Sequence edits in an antibody Fv against an AMP-binding enzyme from Mycobacteriaceae

Target, AMP-binding enzyme (possibly one domain of it): EQVKIRGYRIELGEIRSALAGLDGIEQAAVIAREDSPGDKRLVGYVTESVTGAADPADIRARLGQRLPAYMVPAAVVVLDALPLTVNGKLNVRALPAPEYIEREKYCAP
Starting antibody Fv, VH and VL: VH: QVQLVQSGAEVRKPGASVKVSCKASGDGFIYYAFSWVRQAPGQGLEWMGSIFPYLGRIAYAQKFQGRVTITADESTSTAYMELSSLRSEDTAIYYCARGGLLRKFLASWGKGTLVTVSS VL: DIQMTQSPSTLSASIGDRVTITCRASEGIYKALAWYQQKPGKAPKLLIYKASTLQSGAPSRFSGSGSGTDFTLTISSLQPDDFATYYCQQFFSDRSTFGGGTKLEIK

In silico complex, binder last:
Amino acid sequence: EQVKIRGYRIELGEIRSALAGLDGIEQAAVIAREDSPGDKRLVGYVTESVTGAADPADIRARLGQRLPAYMVPAAVVVLDALPLTVNGKLNVRALPAPEYIEREKYCAP
Amino acid sequence: QVQLVQSGAEVRKPGASVKVSCKASGDGFIYYAFSWVRQAPGQGLEWMGSIFPYLGRIAYAQKFQGRVTITADESTSTAYMELSSLRSEDTAIYYCARGGLLRKFLASWGKGTLVTVSS
Amino acid sequence: DIQMTQSPSTLSASIGDRVTITCRASEGIYKALAWYQQKPGKAPKLLIYKASTLQSGAPSRFSGSGSGTDFTLTISSLQPDDFATYYCQQFFSDRSTFGGGTKLEIK
Repeated sequence: EQVKIRGYRIELGEIRSALAGLDGIEQAAVIAREDSPGDKRLVGYVTESVTGAADPADIRARLGQRLPAYMVPAAVVVLDALPLTVNGKLNVRALPAPEYIEREKYCAP
Repeated sequence: QVQLVQSGAEVRKPGASVKVSCKASGDGFIYYAFSWVRQAPGQGLEWMGSIFPYLGRIAYAQKFQGRVTITADESTSTAYMELSSLRSEDTAIYYCARGGLLRKFLASWGKGTLVTVSS
Repeated sequence: DIQMTQSPSTLSASIGDRVTITCRASEGIYKALAWYQQKPGKAPKLLIYKASTLQSGAPSRFSGSGSGTDFTLTISSLQPDDFATYYCQQFFSDRSTFGGGTKLEIK
């Protein structure tokens, strides 16, 4: 699956495969979300091999070692399960919005 | 924000059973874990058990194993907790709490249901 | 079952103080820990999950830290609204447990 973000054509499957290849990750999914109008962002969703062991910041850092910066998801959300349809496909509508609060979003001009 | 609407206060005699309901507003019922947490007067929080319908998982605290039954009905978006063989020590407020979407920490809480067990 | 030990059980502090509450697990739980605030007569409210992630809508003066067995909840500058009882909860095991609580009182 391919999406366009800020002029880049991005293969979501490549990001998903890189996430799934990291130690401590059981399952992975990647989508493009537009939680604010005009602001499309990549978000990764992962399940843990060991509950409580995954750290989104560490995951993003490890992805940055394998992928170009523009392919690293803006956020990684840890879930207890990925929501699948009866056909085994990802139920995108059931995925929660990420937390983008790693730093303050506002800054003084 | 989701509303968790719990059934009303109950009075029971020792040896009886009580069943408390918790109706969740909103969509996606099966993708949330529902937990029951009680609090006796002047005491702390005590986790009783949980159900996660999507995963088909039910767990009970050891203290309540054999006395508590937790169920969920997707068609009515309602979780239930039934406690049997009631004792005076079971007098407490019983909270329904719901996890975050696909996560088990208790993001939303009902207002509680007072259950009084007296002779 | 995993035992969660909170300390102190009661804490007296003044408005503006930096407050630290601790929670210890009887075995390693990585970061599978949440913190809750409860005011008298009210249901608990989630503050922190995954040990350090602030819940949406919770004041930024609250922070959590720790991994493994030792965890802390910190209030950077105590406000009148923060006088309450605080509970930790492990969700590492299917059989979750709460700590005994820490009552934060005005000095």

Everything described here, structures and outcomes alike, was computed; nothing was measured at the bench. Residues are numbered sequentially along each chain, so antibody positions do not follow Kabat or similar schemes.

The site on the target is built mostly from loops. One part runs from the strand residue Glu48 through Val50, Thr51, Gly52, Ala53 and Ala54. Another runs from the strand residues Val77, Val78 and Leu79 into the loop Asp80 to Leu84. The last comprises Asn91, the helical residues Arg93 and Ala94, and then Leu95 and Pro96. The surface is largely small and apolar, with acidic residues at Glu48 and Asp80.

In the starting model, VL covered the first part. Its Tyr30 lay against Val50, Gly52 and Ala53, Ala32 and Phe92 met Thr51, Lys31 paired backbone to backbone with Gly52, and Lys50 formed a salt bridge with Glu48. VH covered the rest. Tyr31 and Tyr54 sat over the Ala81 to Leu84 stretch, with Tyr31 also reaching Asn91 and Ala94, while the CDR-H3 residues Leu101 to Lys104 met Leu79, Asp80, Pro83 and Pro96.

Each step below was compared with the parent sequence, meaning the best design up to that point.

1. The first edit was VL Ala32→Ser, in CDR-L1. In the parent sequence, here the starting design, Ala32 made a small apolar contact with target Thr51. The result was a predicted loss, and Ala32 stayed. The modelled serine formed a hydrogen bond to the backbone of Gly52 instead of resting on Thr51. Probably the new polar contact did not repay the apolar one it replaced.

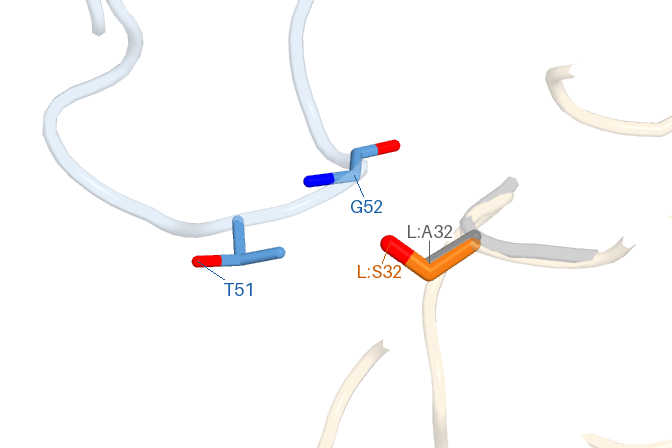
Close-up of VL Ala32→Ser, with the old side chain gray, the new one orange, and target residues Thr51 and Gly52 blue. Each close-up shows one of several predicted models, with close polar atoms joined by dashes; the text goes by what most predictions agree on, which may be fewer bonds.

2. Next came a pair in VL, Tyr30→Met/Leu54→Met. Tyr30, in CDR-L1, covered target Val50, Gly52 and Ala53; Leu54, in CDR-L2, had no lasting contact with the target. Together the edits brought a large predicted loss, and neither was kept. The model could not place either methionine with confidence. Losing the aromatic ring over this small-residue loop is a likely contributor, though the pair does not show how the loss divides.

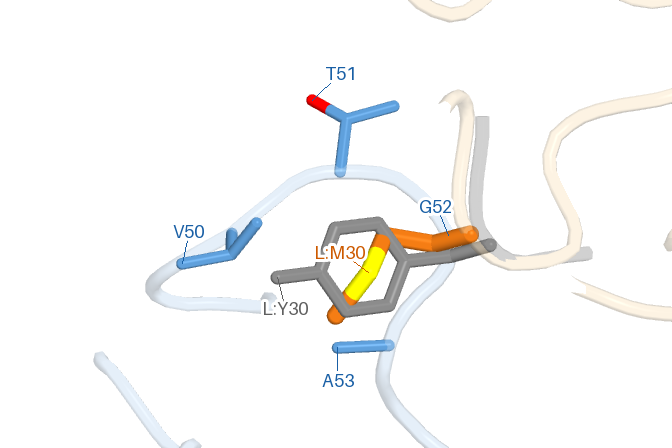
Close-up of VL Tyr30→Met, with target residues Val50, Thr51, Gly52 and Ala53.

3. The edit VH Lys104→Arg exchanged one positive side chain for another in CDR-H3. Lys104 lay against target Asp80 and also hydrogen-bonded to it through its own backbone. A predicted gain followed, so Arg104 entered the parent sequence. The backbone hydrogen bond remained, and the arginine side chain added a salt bridge with Asp80. Stronger pairing of opposite charges probably explains the improvement.

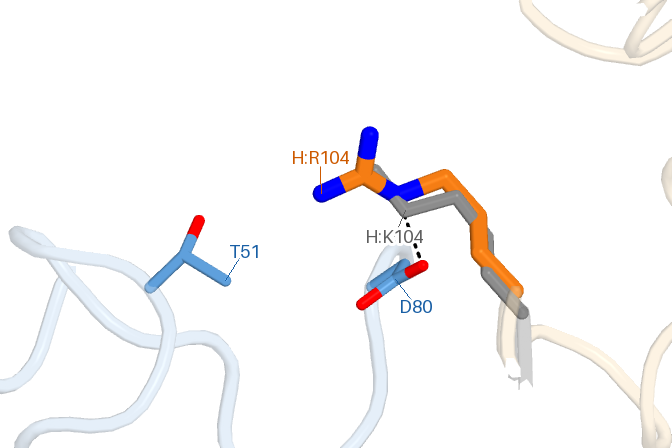
Close-up of VH Lys104→Arg, with target residues Thr51 and Asp80.

4. VH Tyr31→Gly removed a whole side chain from CDR-H1. In the parent sequence Tyr31 rested on target Pro83 and Ala94, and hydrogen-bonded to Asn91 and to the backbone of Leu84. Its removal produced a large predicted loss, and Tyr31 was retained. The model gave no reliable placement for the glycine. With no side chain, glycine can supply neither the apolar cover nor the polar contacts, which is probably the cause.

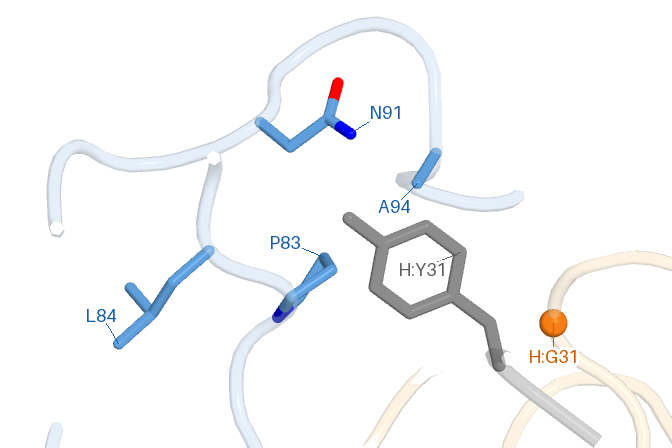
Close-up of VH Tyr31→Gly, with target residues Pro83, Leu84, Asn91 and Ala94.

5. VL Tyr30→Gln returned to the CDR-L1 position that covers target Val50, Gly52 and Ala53, this time with a polar side chain and no accompanying edit. The prediction was again a large loss, and the tyrosine stayed. The glutamine's position at the interface was uncertain. Neither a flexible apolar side chain nor a polar one has stood in for tyrosine here, which suggests that the aromatic ring matters.

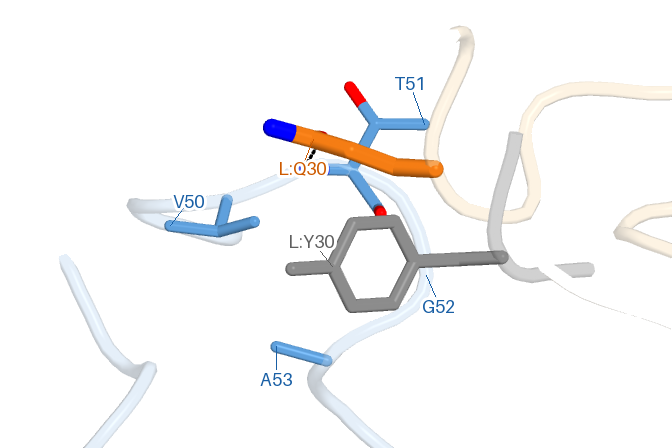
Close-up of VL Tyr30→Gln, with target residues Val50, Thr51, Gly52 and Ala53.

6. Two chains were edited at once in VH Tyr31→Phe/VL Phe92→Met. Tyr31 made the contacts with Pro83, Leu84, Asn91 and Ala94 described in step 4, while Phe92, in CDR-L3, lay against target Thr51. The combination gave a large predicted loss and was dropped. Neither new side chain was modelled confidently. One edit removed a hydroxyl and the other an aromatic ring; both could have contributed, but this step cannot separate them.

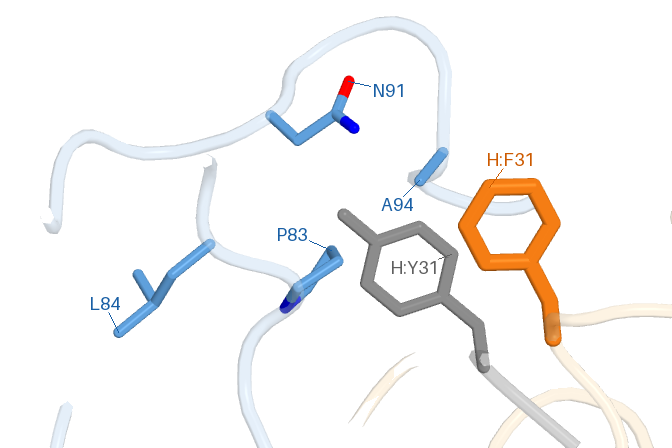
Close-up of VH Tyr31→Phe from the paired edit, with target residues Pro83, Leu84, Asn91 and Ala94.

7. VH Tyr31→Phe was then made alone, which takes only the hydroxyl from the residue contacting Pro83, Leu84, Asn91 and Ala94. This too was a predicted loss, though a smaller one than for the pair, and Tyr31 remained. The phenylalanine kept its apolar contacts with Pro83 and Ala94 but lost the hydrogen bonds to Asn91 and the Leu84 backbone. Those lost polar contacts are the likely reason.

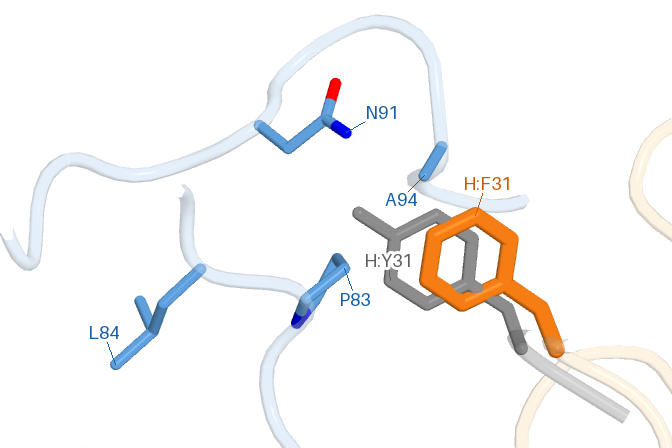
Close-up of VH Tyr31→Phe made alone, with target residues Pro83, Leu84, Asn91 and Ala94.

8. The next pair was VH Arg103→Phe/VL Phe92→Gly. Arg103, in CDR-H3, lay along target Leu79, and Phe92 covered Thr51. Predicted binding suffered a large loss, so both original residues stayed. The model was unsure where either replacement sat. The pair gave up a long charged side chain in VH and an aromatic one in VL, and its result assigns the blame to neither.

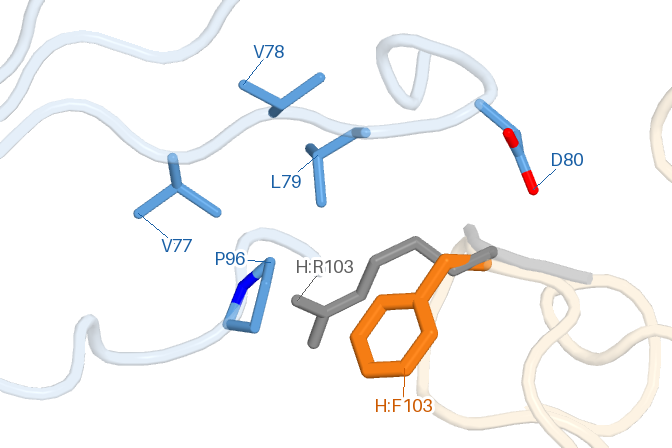
Close-up of VH Arg103→Phe, with target residues Val77, Val78, Leu79, Asp80 and Pro96.

9. VL Phe91→Tyr added a hydroxyl in CDR-L3, next to the more engaged Phe92. Phe91 only grazed target Thr51. There was essentially no predicted change, and the parent sequence was left as it stood. The tyrosine made the same marginal contact, so a neutral result is unsurprising: the ring was retained, and the added polar group found no partner on the target.

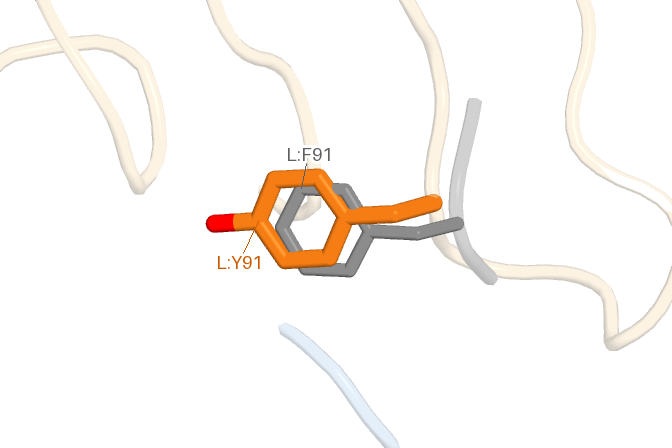
Close-up of VL Phe91→Tyr, with no target residue near enough to be drawn.

10. VH Arg103→Lys kept the positive charge at the CDR-H3 position resting on target Leu79. Even so, it brought a large predicted loss, and Arg103 was retained. The lysine still lay against Leu79, and neighboring Arg104 gained a contact with Asp80. The listed contacts therefore do not explain the result. It does suggest that positive charge alone is not enough at this position.

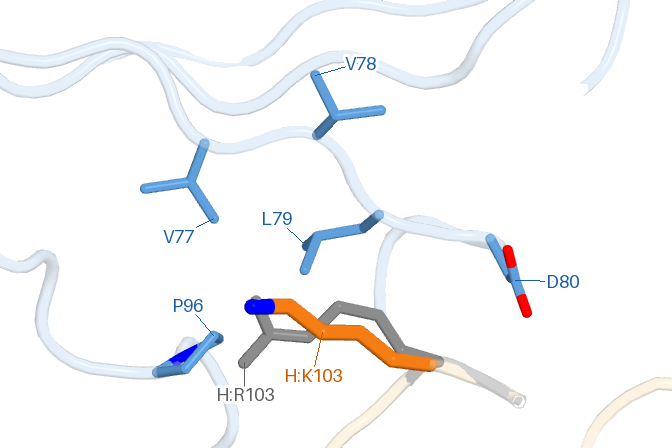
Close-up of VH Arg103→Lys, with target residues Val77, Val78, Leu79, Asp80 and Pro96.

11. With VH Arg103→Tyr, an aromatic side chain took the same place over target Leu79, now with no second edit. Another large predicted loss resulted, and arginine stayed. The tyrosine had no dependable modelled position. Since lysine had also failed here, the evidence points to a need for arginine itself, rather than for charge or bulk in general.

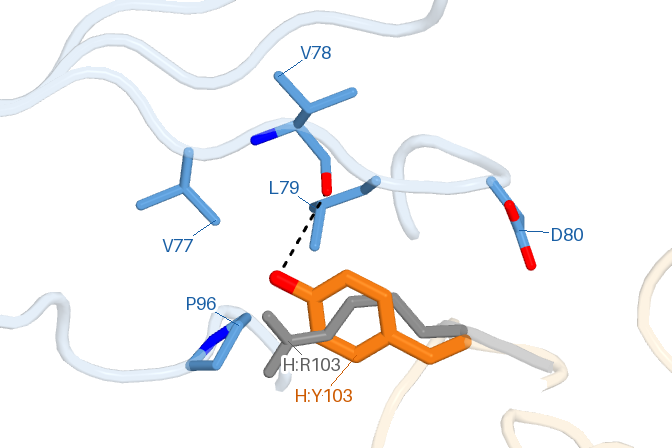
Close-up of VH Arg103→Tyr, with target residues Val77, Val78, Leu79, Asp80 and Pro96.

12. VH Leu101→Arg put a long, charged side chain at the start of the CDR-H3 contact region, where Leu101 had touched target Pro96. The step gave a predicted gain, and Arg101 joined Arg104 in the parent sequence. The arginine kept the contact with Pro96 and added one with Ala94. Its greater length probably allowed it to cover both residues.

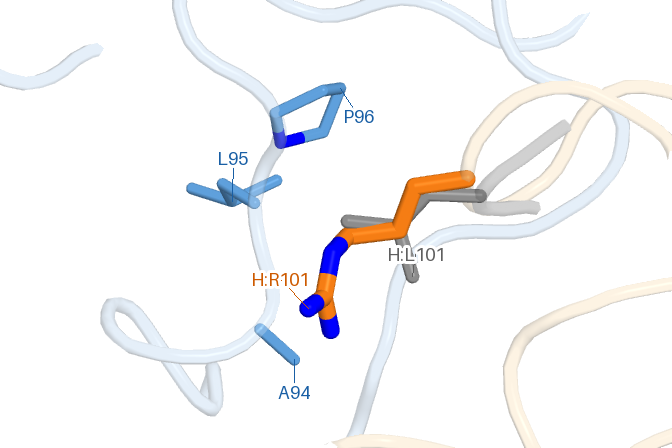
Close-up of VH Leu101→Arg, with target residues Ala94, Leu95 and Pro96.

13. VH Arg104→Lys/VL Phe92→Tyr combined a reversal of the step 3 edit with an aromatic exchange in CDR-L3. Arg104 formed a salt bridge with target Asp80, and Phe92 rested on Thr51. The pair left predicted binding about level, so the parent sequence kept Arg104 and Phe92. Lys104 stayed against Asp80, with a backbone hydrogen bond but no salt bridge, and Tyr92 still covered Thr51. Retaining both charge and aromaticity may explain the small effect, though opposing contributions could also be hidden in it.

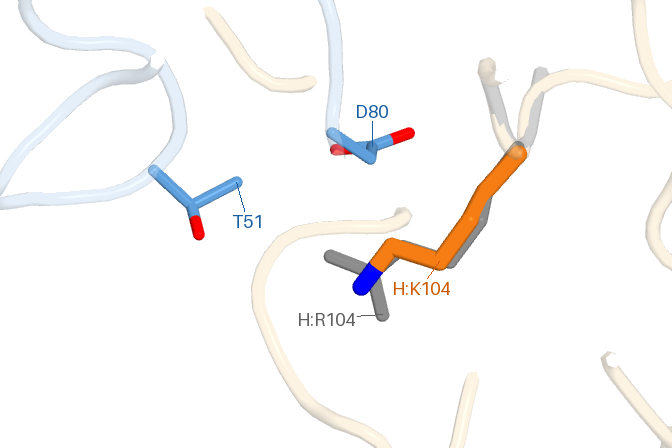
Close-up of VH Arg104→Lys, with target residues Thr51 and Asp80.

14. In CDR-L2, VL Ser56→Thr added a methyl group to a residue that had only marginal contact with target Glu99. No real predicted change came of it, and Ser56 stayed. The threonine did form a hydrogen bond to Glu99, and VL Ala32 regained its contact with Thr51. These additions brought no predicted benefit; perhaps a single polar contact at the edge of the interface counts for little.

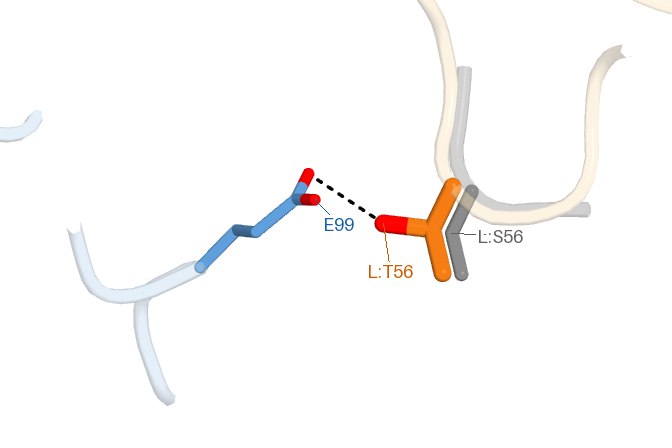
Close-up of VL Ser56→Thr, with target residue Glu99.

15. VH Leu55→Lys replaced an apolar CDR-H2 side chain that lay on target Ala81 with a positively charged one. Predicted binding improved, and Lys55 was carried forward with Arg101 and Arg104. The lysine kept the Ala81 contact. Elsewhere, VH Tyr54 touched Leu82, VL Ala32 touched Thr51, and VH Arg57 formed a salt bridge with Asp80. That salt bridge may account for part of the gain, although Lys55 itself was not seen pairing with Asp80.

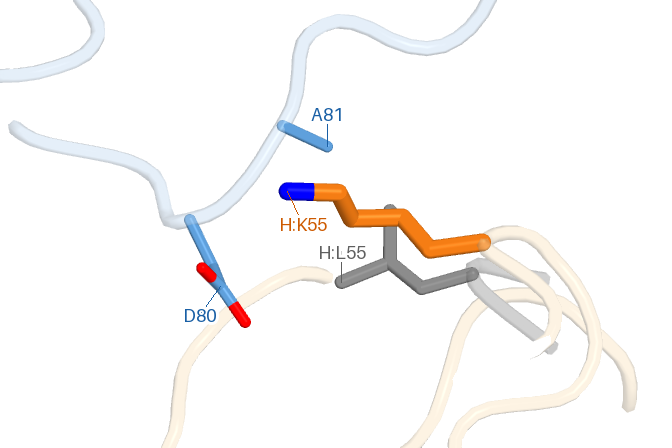
Close-up of VH Leu55→Lys, with target residues Asp80 and Ala81.

16. Two VH glycines were replaced together in Gly28→Phe/Gly100→Ala, the first in CDR-H1 and the second in CDR-H3. Neither glycine had a lasting contact with the target. The pair produced a predicted gain, and both edits entered the parent sequence. Phe28 now lay against Arg93 and Ala94, Ala100 still met nothing on the target, and Tyr31 showed its hydrogen bond to the Leu84 backbone. The new aromatic contact is a plausible source of the gain, but Ala100 was never tested apart from it.

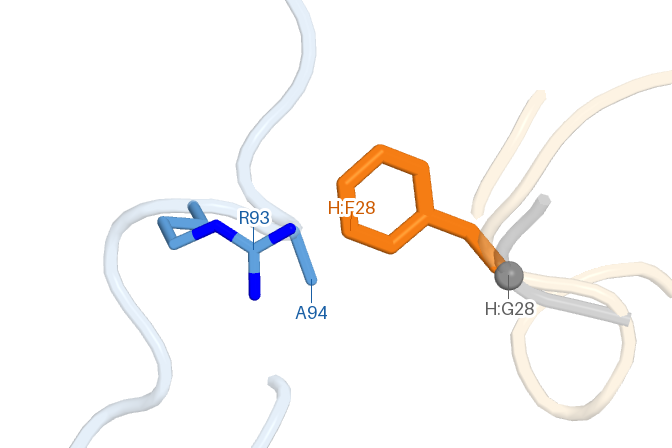
Close-up of VH Gly28→Phe, with target residues Arg93 and Ala94.

17. VH Arg57→Lys/Arg101→Glu altered two arginines. In the parent sequence Arg57 formed a salt bridge with target Asp80, and Arg101 hydrogen-bonded to the backbone of Ala94. A large predicted loss ruled the pair out. Lys57 had no lasting contact with the target, while Glu101 touched Pro96 but no longer bonded to Ala94. Losing both polar contacts probably hurt, in proportions this step leaves open.

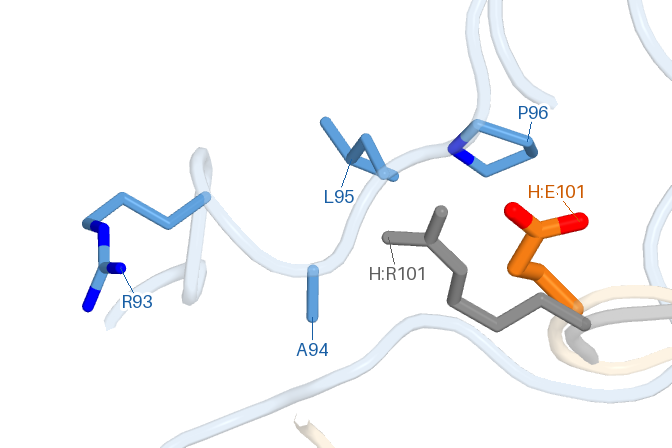
Close-up of VH Arg101→Glu, with target residues Arg93, Ala94, Leu95 and Pro96.

18. VH Arg101→Gly stripped the side chain from the position bonded to the backbone of target Ala94, leaving Arg57 in place. It cost a large predicted loss, and Arg101 stayed. The glycine only skimmed Leu79 and Pro96, and two contacts elsewhere disappeared: Lys55 with Ala81, and Arg57 with Asp80. Glycine has no side chain to replace the arginine's contacts, which probably accounts for much of the loss.

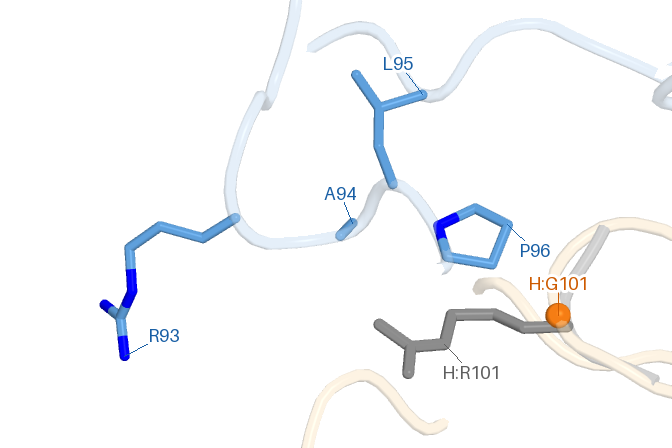
Close-up of VH Arg101→Gly, with target residues Arg93, Ala94, Leu95 and Pro96.

The best design overall was therefore the parent sequence from step 16. It carries VH Gly28→Phe, Leu55→Lys, Gly100→Ala, Leu101→Arg and Lys104→Arg, with VL unchanged, and its predicted improvement over the starting design is large.

Final antibody Fv, VH and VL: VH: QVQLVQSGAEVRKPGASVKVSCKASGDFFIYYAFSWVRQAPGQGLEWMGSIFPYKGRIAYAQKFQGRVTITADESTSTAYMELSSLRSEDTAIYYCARGARLRRFLASWGKGTLVTVSS VL: DIQMTQSPSTLSASIGDRVTITCRASEGIYKALAWYQQKPGKAPKLLIYKASTLQSGAPSRFSGSGSGTDFTLTISSLQPDDFATYYCQQFFSDRSTFGGGTKLEIK

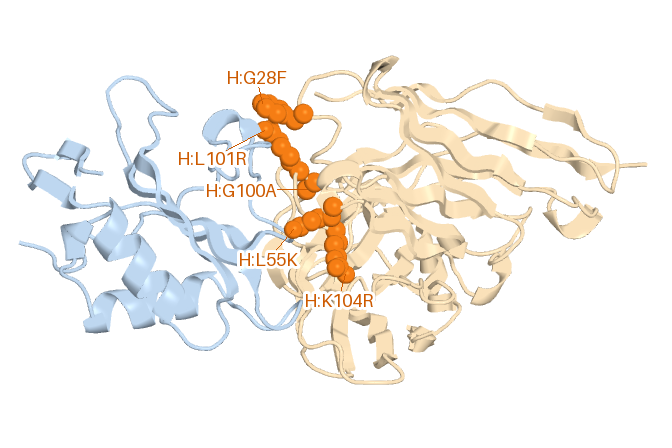
The whole final complex, target pale blue and binder pale orange, with the side chains that differ from the start shown as orange spheres.

What the predictions favor for this target is an aromatic foothold on each side, with arginines between them. On the VL side, position 30 calls for tyrosine over Val50, Gly52 and Ala53; methionine, tested with a second edit, and glutamine, tested alone, both did badly. Position 32 favors a small apolar residue, since serine was worse than alanine. Position 92 appears to want an aromatic side chain against Thr51, but every test there was paired with another edit.

On the VH side, position 31 needs both the ring and the hydroxyl of tyrosine, to cover Pro83 and Ala94 while bonding to Leu84 and Asn91. Phenylalanine at position 28 may extend that cover to Arg93, although it was tested only together with Ala100. Arginine is favored at 101, where glycine was much worse, and at 103, where even lysine failed for reasons the contacts do not show. Near Asp80, positive charge suits position 104, with arginine ahead of lysine when tested alone. Lysine at 55 was better than leucine, and Arg57 is best left alone, given its salt bridge, though its only edit was a paired one.

The edits to avoid are those that empty a contact position with glycine, trade a central aromatic for a flexible side chain, or treat lysine as equivalent to arginine at 103. Changes at the margin, such as VL 91 and 56, offered little. VH Tyr54 and Leu102 and VL Lys31 and Lys50 also make substantial modelled contacts, but they were never varied, so their importance remains an expectation.